The surface this minibinder covered was mostly loops and short strands: the target's N-terminus, a stretch rich in proline and methionine, and a strand carrying an exposed tyrosine. It belongs to a colicin D immunity protein domain-containing protein from Amycolatopsis.

Target sequence: MSGDFIVAPPGRVQPPQMLSWMPSRGLLLRVVEFIAGEVADDELSEELHQFTEGGYSYFSLSRYTSGQAEEIMAVVRESLLPAVAEWYPGDDETYDFVTELVDLVKQAQELELIK

The 94-residue binder met this surface with a five-stranded sheet and its loops.

Starting sequence: GMALIVISIEYDKKGKLVEITLAVFHQREVKTYSFKTFEKLIKFLIKLIKKLHKQGFTIIAIEIKIGRNDKGHLRIQIDIFLYNPDEPDAPDNN

Co-folded model of the target and the binder:
């Protein structure tokens, strides 16, 4: 089953492109569930849990306010990779694959600064 | 305003077709469809593009991404960007 973590939807960059991370759906849901447990905003946490309970395949930061999206991106940048190392000890391939998501979030932050 | 069609095709490590999906992003809604064959995907896609064209959308870009996911499955993703100058942009959630 396919998953997609959409960091920057169309219309945020030129030429139009989608900054997205394409994991299995299982890994997508694991990552979003982790973020749900890490964010401080209770309403955001509840919305993220609803995404994972619904088993959705397409997760997009554009569905959230700028403050909520920044909180999600902060968890990805700061907390996700240590958690992945705990979930999959010794699995360098999965760790490197999740690092791609972290890099996309950093890229999206840089593009916002350019604007 | 924008609409986005995302087509995802997944093959397992042995090259067997696992999944064909299409998602339509429009006005902050996502509608997802699954297909068992490429013929059914193509028939649906043609109807969808004709419908969007009648609403005033034109295709402005196509992006193709190819890679392997965390399970080693080959994934081909086709992003079709459509624009309607007569439709207001979707509001932000801010």
């Amino acid at each position: 089953m396919s998953g997609d973590f959409i960091v920057a939807p169309p219309g945020r960059v030129q030429p139009p492109q989608m900054l997205s991370w394409m994991p299995s759906r299982g890994l997508l849901l694991r990552v979003v569930e982790f973020i749900a447990g890490e964010v401080a905003d209770d309403e955001l946490s509840e919305e993220l849990h609803q995404f994972t309970e619904g088993g959705y395949s397409y997760f997009s930061l554009s569905r959230y306010t700028s403050g909520q999206a920044e909180e999600i991106m902060a968890v990805v940048r700061e907390s996700l990779l240590p958690a992945v190392a705990e979930w999959y000890p010794g699995d360098d391939e999965t760790y490197d694959f999740v690092t791609e998501l972290v890099d996309l979030v950093k890229q999206a932050q840089e593009l916002e600064l350019i604007k | 305003g924008m609409a986005l069609i995302v087509i995802s095709i997944e093959y397992d490590k042995k090259g067997k077709l696992v999944e064909i999906t299409l998602a339509v992003f429009h006005q902050r809604e996502v509608k997802t469809y699954s297909f068992k064959t490429f013929e059914k995907l193509i028939k649906f896609l043609i109807k969808l593009i004709k419908k969007l064209h009648k609403q005033g959308f034109t295709i402005i870009a196509i992006e193709i991404k190819i890679g392997r996911n965390d399970k080693g499955h080959l994934r081909i993703q086709i992003d079709i960007f459509l624009y309607n100058p007569d439709e207001p942009d979707a509001p932000d959630n801010n």

All structures and binding outcomes here came from a predictive model, and none was measured. Each mutant was built on and compared with the template, meaning the best design up to that point.

The first mutant combined E19D and D70S. Binder Glu19, on strand 2, had hydrogen-bonded to target Ser2, while loop residue Asp70 bonded to target Ser24 and lay against Leu27 and Phe97. The pair was predicted to be severely damaging. The binder could no longer be placed reliably, leaving no contacts to interpret, though serine may have been too short to hold the loop's site.

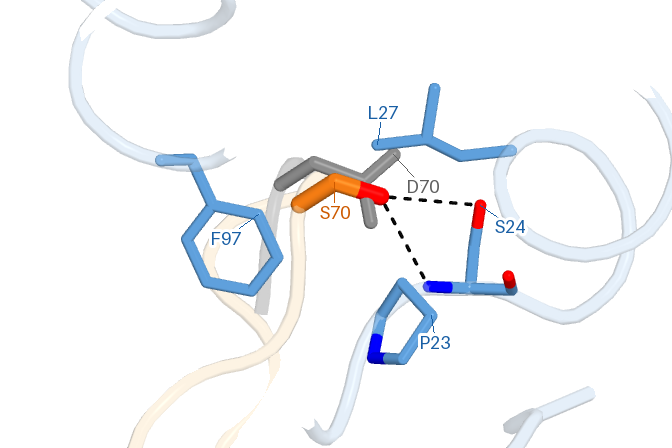
D70S with target Pro23, Ser24, Leu27 and Phe97; close-ups show the old side chain in gray, the new in orange and the target in blue. In every panel, a dashed line is a polar contact in that particular model; the text goes by what most predictions agree on, which may be fewer bonds.

T32E changed a strand 3 threonine that had only grazed target Tyr58. This mutant was predicted to bind far more tightly and became the template. Glu32 lay along target Tyr56, Ser57 and Tyr58, hydrogen-bonding to the backbone of the latter two. Its longer reach probably brought a carboxylate to backbone NH groups that threonine could not engage.

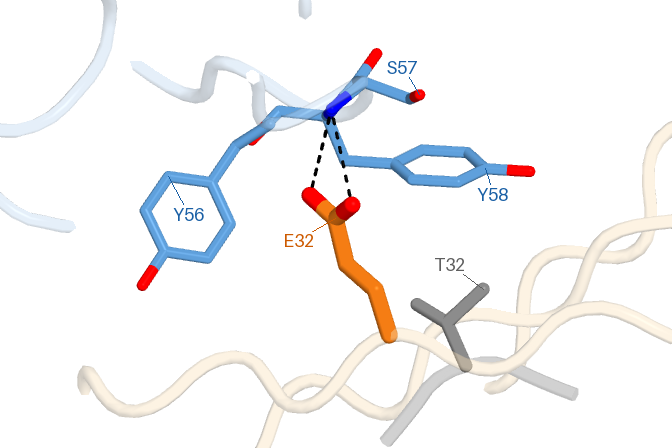
T32E with target Tyr56, Ser57 and Tyr58.

Next came A23I on strand 2 and R68Y on strand 4. The alanine had rested against target Tyr58, and the arginine had skimmed target Phe97. The mutant underperformed badly in silico. Both new residues kept those partners, but binder Val6 lost Tyr58, so isoleucine may have crowded the ring.

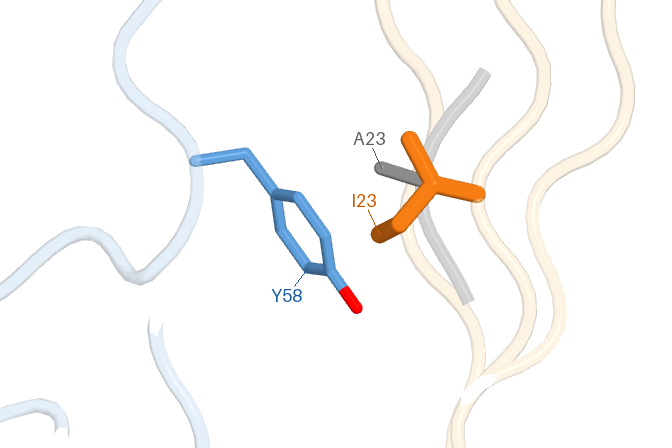
A23I beside target Tyr58.

L4F replaced a strand 1 leucine that touched target Val13 and Met18. It was predicted to be tolerated, without a gain, so leucine stayed. Phenylalanine kept Met18 and reached target Pro9 and Pro10, apparently trading one hydrophobic contact for another of similar value.

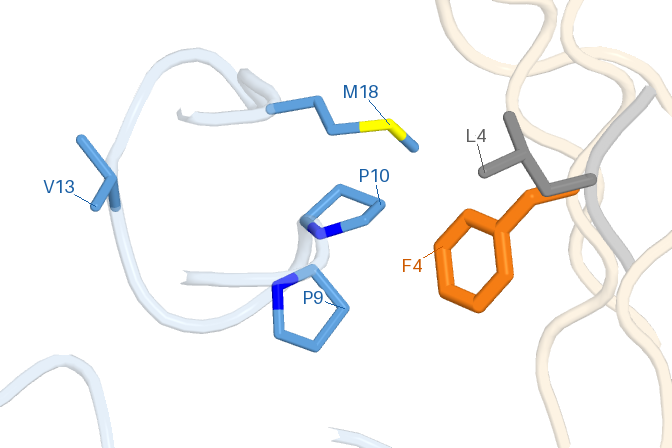
L4F among target Pro9, Pro10, Val13 and Met18.

T21K, F25Y and D92Q arrived together. On binder strand 2, Thr21 had hydrogen-bonded to target Tyr58 and Phe25 had covered target Ile6, Tyr58 and Ser60; loop residue Asp92 hardly met the target. Predicted binding was weaker. Lys21 bonded to target Ser57 instead, and Tyr25 lost Tyr58. A poorer fit around that ring is plausible, though no single replacement can be blamed.

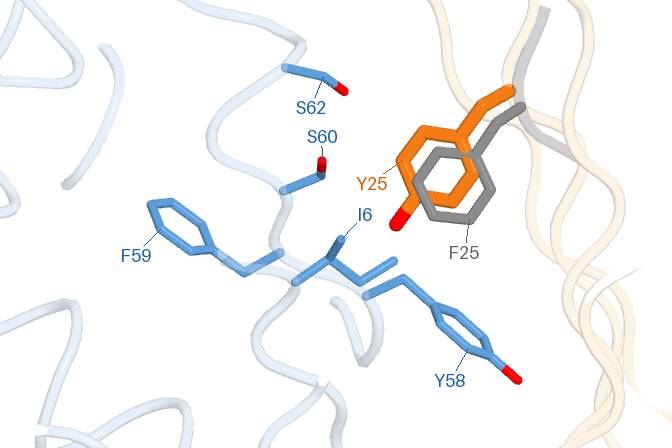
F25Y with target Ile6, Tyr58 and Ser60.

V6E altered a strand 1 valine that leaned on target Tyr58. The replacement was predicted to be damaging. Glutamate kept that contact but sat close to target Asp4, where the two negative charges probably repelled each other.

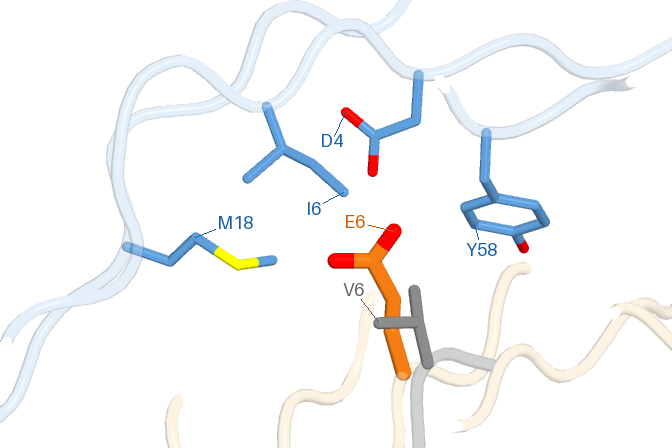
V6E with target Asp4, Ile6, Met18 and Tyr58.

S8V, E10T and R75S all faced the target's N-terminus. Binder Ser8 and Glu10, on strand 1, had hydrogen-bonded to target Ser2, and Arg75, on strand 5, to the backbone of target Gly3 and Pro23. This mutant underperformed in silico. Val8 found target Tyr58, but Thr10 and Ser75 scarcely reached the target. The added hydrophobic contact seemingly could not repay the lost hydrogen bonds.

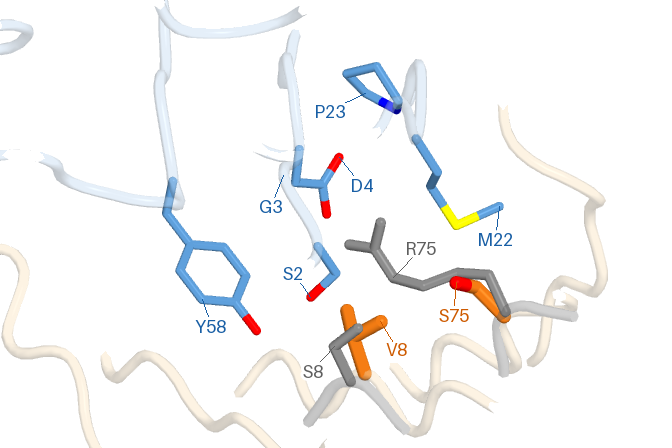
R75S and S8V with target Ser2, Gly3, Asp4, Met22, Pro23 and Tyr58.

Another mutant carried E32W, K65T and D92W. Binder Glu32 had held the backbone of target Ser57 and Tyr58, Lys65 on strand 4 had bonded to target Ser20, and Asp92 lay at the rim. The combination was predicted to bind more weakly. Trp32 retained only Tyr58 and Thr65 only target Met22, neither with a hydrogen bond. Those losses probably outweighed Trp92's new contacts with target Pro9 and Ser62.

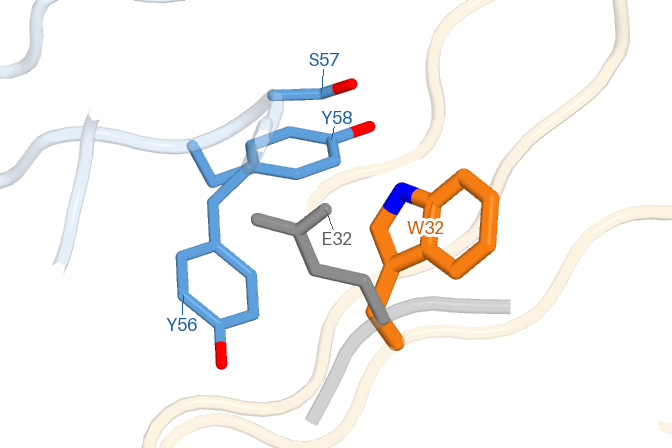
E32W with target Tyr56, Ser57 and Tyr58.

E10T, E19N and A23L changed two glutamates bonded to target Ser2 and the alanine beside target Tyr58. The predicted damage was large. The binder shifted on the target, with Thr10 still bonding to Ser2 but Asn19 nearly out of reach. Leu23 touched Tyr58 while binder Val6 lost it, as had happened with isoleucine, so crowding may have compounded a looser hold on the N-terminus.

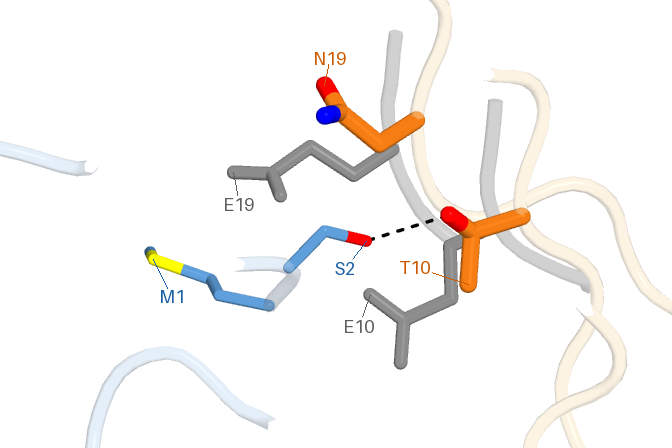
E10T and E19N with target Met1 and Ser2.

E19D then returned, paired with D70E. Binder Glu19 had contacted target Met1 and the Ser2 backbone, and Asp70 had engaged target Ser24, Leu27 and Phe97. The mutant outperformed the template in silico and took its place. Asp19 added a hydrogen bond to the Ser2 side chain, Glu70 preserved the aspartate's contacts, and binder Ser8 gained a bond to target Tyr58. The credit cannot be divided, but the result suggests that D70S was the first mutant's liability, albeit on a different template.

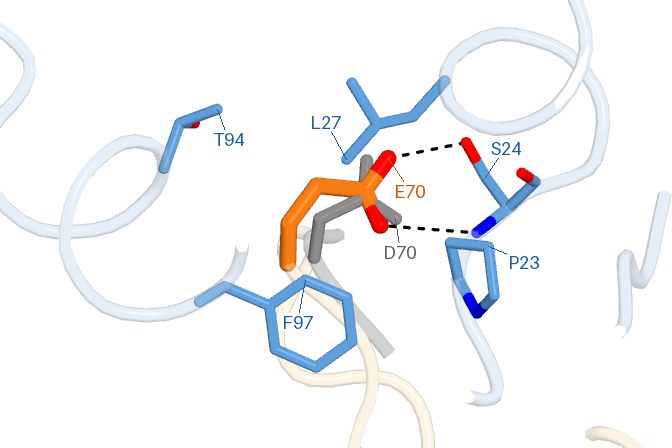
D70E with target Pro23, Ser24, Leu27, Thr94 and Phe97.

L4G, K71N and N94S lay around the edges. Binder Leu4 had touched target Val13 and Met18, loop residue Lys71 had rested on target Ser24, and the terminal Asn94 had brushed target Thr65. The set was predicted to be tolerated but no better, and was not kept. All three new residues made little or no contact, suggesting that the old contacts were dispensable or offset by new ones from binder Glu63.

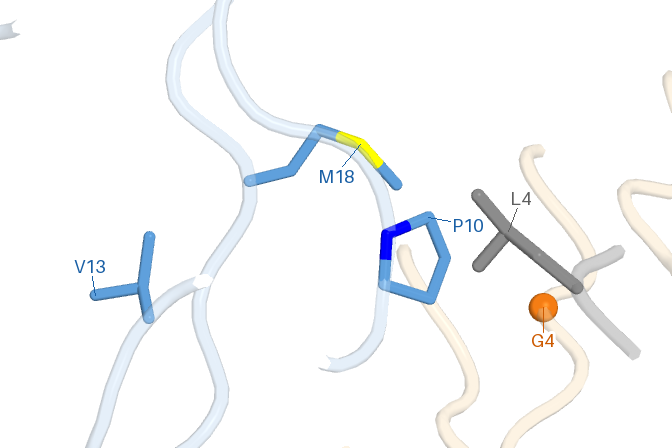
L4G with target Pro10, Val13 and Met18.

I7W and E32F replaced a strand 1 isoleucine at the fringe of target Tyr58 and the glutamate bonded to the backbone there. Binding was predicted to be much weaker. Trp7 remained marginal, while Phe32 touched target Tyr56 and Tyr58 without hydrogen bonds. As with tryptophan, an aromatic ring seemed a poor substitute for the carboxylate, although Trp7 might also have strained the fold.

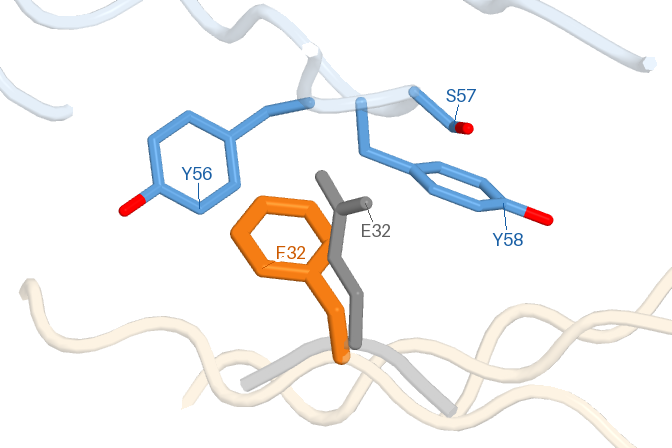
E32F with target Tyr56, Ser57 and Tyr58.

I66V, Q77Y and A90S followed. Binder Gln77, on strand 5, had hydrogen-bonded to both target Asp4 and Ser20; Ile66 had grazed target Met22, and Ala90, in the tail, had touched target Gly11. The mutant fell far below the template in silico. Tyr77 bonded to the target Gly3 backbone instead, and the other two made no lasting contact. Breaking the bridge between two target segments may have been costly.

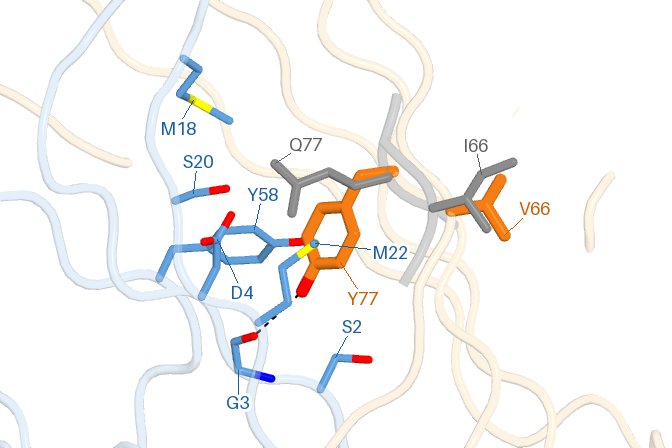
Q77Y and I66V with target Gly3, Asp4, Ser20 and Met22.

S34V and A90H altered a strand 3 serine at the edge of target Met1 and the alanine against target Gly11. They were predicted to be damaging. Val34 stayed peripheral and His90 lost Gly11, small changes that do not clearly explain the result.

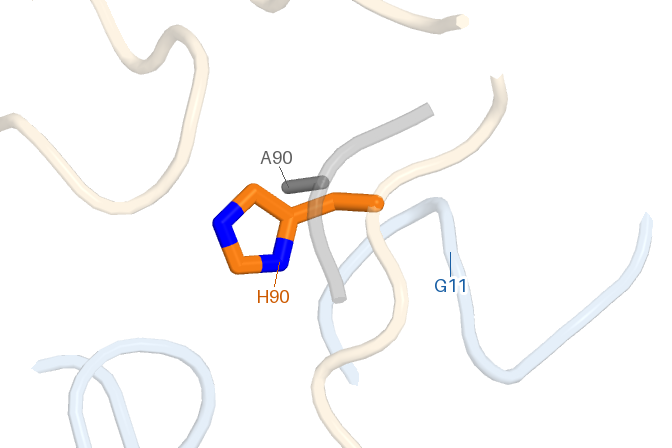
A90H with target Gly11.

R28L changed a loop residue whose backbone hydrogen-bonded to target Arg63. Predicted binding was essentially unchanged, and the template stood. Leucine kept the bond and added contact with target Gly11, presumably because a backbone interaction depends little on the side chain.

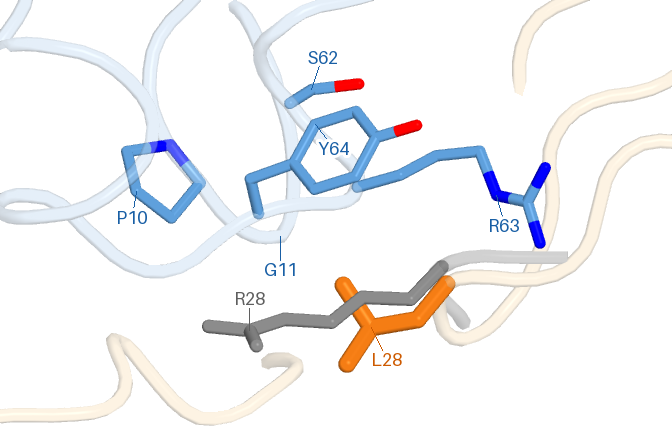
R28L with target Pro10, Gly11, Ser62, Arg63 and Tyr64.

I7K, V30Y and K65F spanned three strands. Binder Ile7 had made only faint contact, Val30 had touched target Arg63, and Lys65 had lain across target Ser20 and Met22. This mutant was predicted to bind far more weakly. Tyr30 moved to target Tyr56 and Tyr58, Phe65 added target Met18, and binder Ser8 lost its bond to Tyr58. Lys7 had no stable target partner, so its charge may instead have disturbed the binder's own packing.

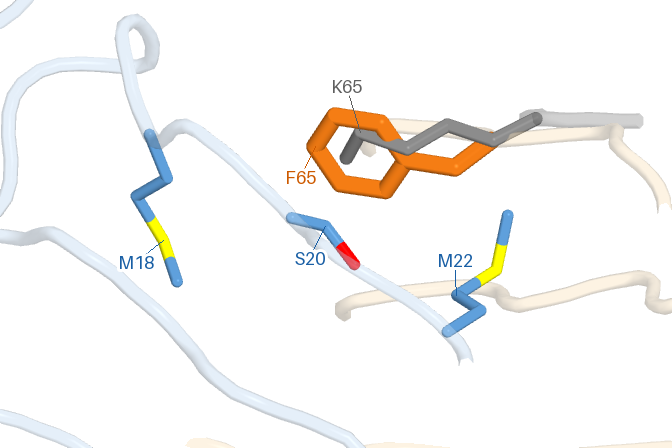
K65F with target Met18, Ser20 and Met22.

Q77K changed only the glutamine bridging target Asp4 and Ser20. It underperformed in silico. Lysine nevertheless formed a salt bridge with Asp4 and kept a bond to Ser20, so the contacts offer little explanation. One possibility is that another positive charge sat poorly near binder Lys65 and Arg75.

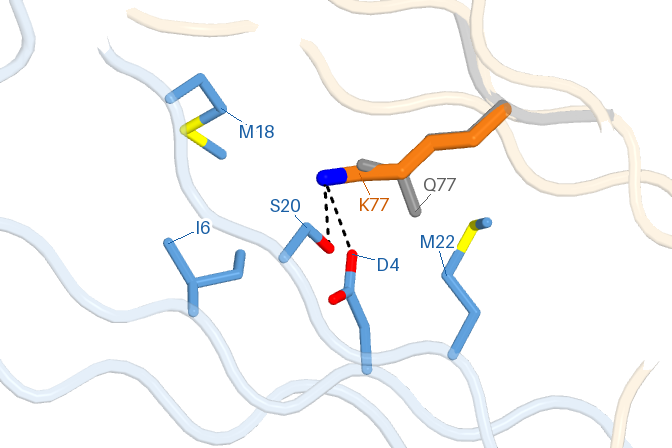
Q77K with target Asp4, Ser20 and Met22.

E63S shortened a strand 4 glutamate that only skirted target Pro15 and Pro16. It was predicted to be neutral and was not carried forward. Serine made no persistent contact, which suggests the glutamate had contributed little in this template.

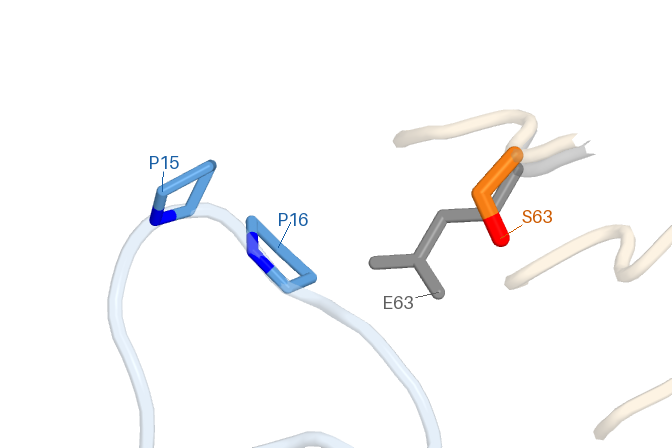
E63S with target Pro15 and Pro16.

E63T, D79N and D92E changed that same glutamate, a strand 5 aspartate against target Met18, and a tail aspartate loosely near target Pro10 and Ser66. The trio was predicted to be advantageous and was kept. Asn79 still touched Met18, while Thr63 grazed it and Glu92 brushed target Arg12. Elsewhere, target Asp4 gained a hydrogen bond from binder Ser8 and a salt bridge from binder Arg75. Removing negative charge near the hydrophobic methionine may have helped, although E63S alone had brought no gain and none of the three was tested separately.

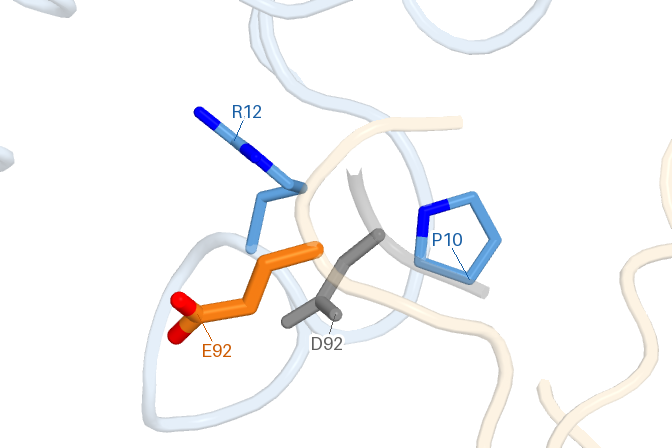
D92E with target Pro10 and Arg12.

That mutant was the best design overall. Carrying E19D, T32E, E63T, D70E, D79N and D92E, it had a confidently modelled interface and was predicted to bind far more tightly than the start.

Final sequence: GMALIVISIEYDKKGKLVDITLAVFHQREVKEYSFKTFEKLIKFLIKLIKKLHKQGFTIIAITIKIGRNEKGHLRIQINIFLYNPDEPDAPENN

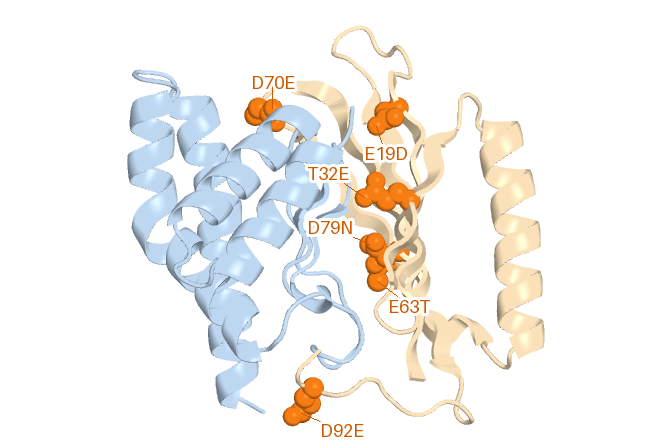
The final complex, with the target in pale blue, the binder in pale orange and side chains that differ from the start as orange spheres.

Against this target, the predictions favor a binder that hydrogen-bonds to exposed backbone and fits closely around target Tyr58. The clearest preference is for glutamate at binder position 32, reaching the backbone of target Ser57 and Tyr58. Around the tyrosine, they favor the binder's compact Val6, Ser8, Thr21 and Ala23, flanked by Phe25. They also favor acidic side chains at binder positions 10 and 19 for target Ser2 and at 70 for target Ser24, with binder Arg75 and a neutral Gln77 at target Asp4. Binder Lys65 and Asn79 cover target Met22 and Met18, respectively, while binder positions 4, 28 and 63 appear permissive.

The predictions disfavor a negative charge at binder position 6 and lysine at 77, each tested alone. On the less certain evidence of combined replacements, they also argue against bulky residues at 23, aromatic rings at 32 or 77, and serine at 70 or 75.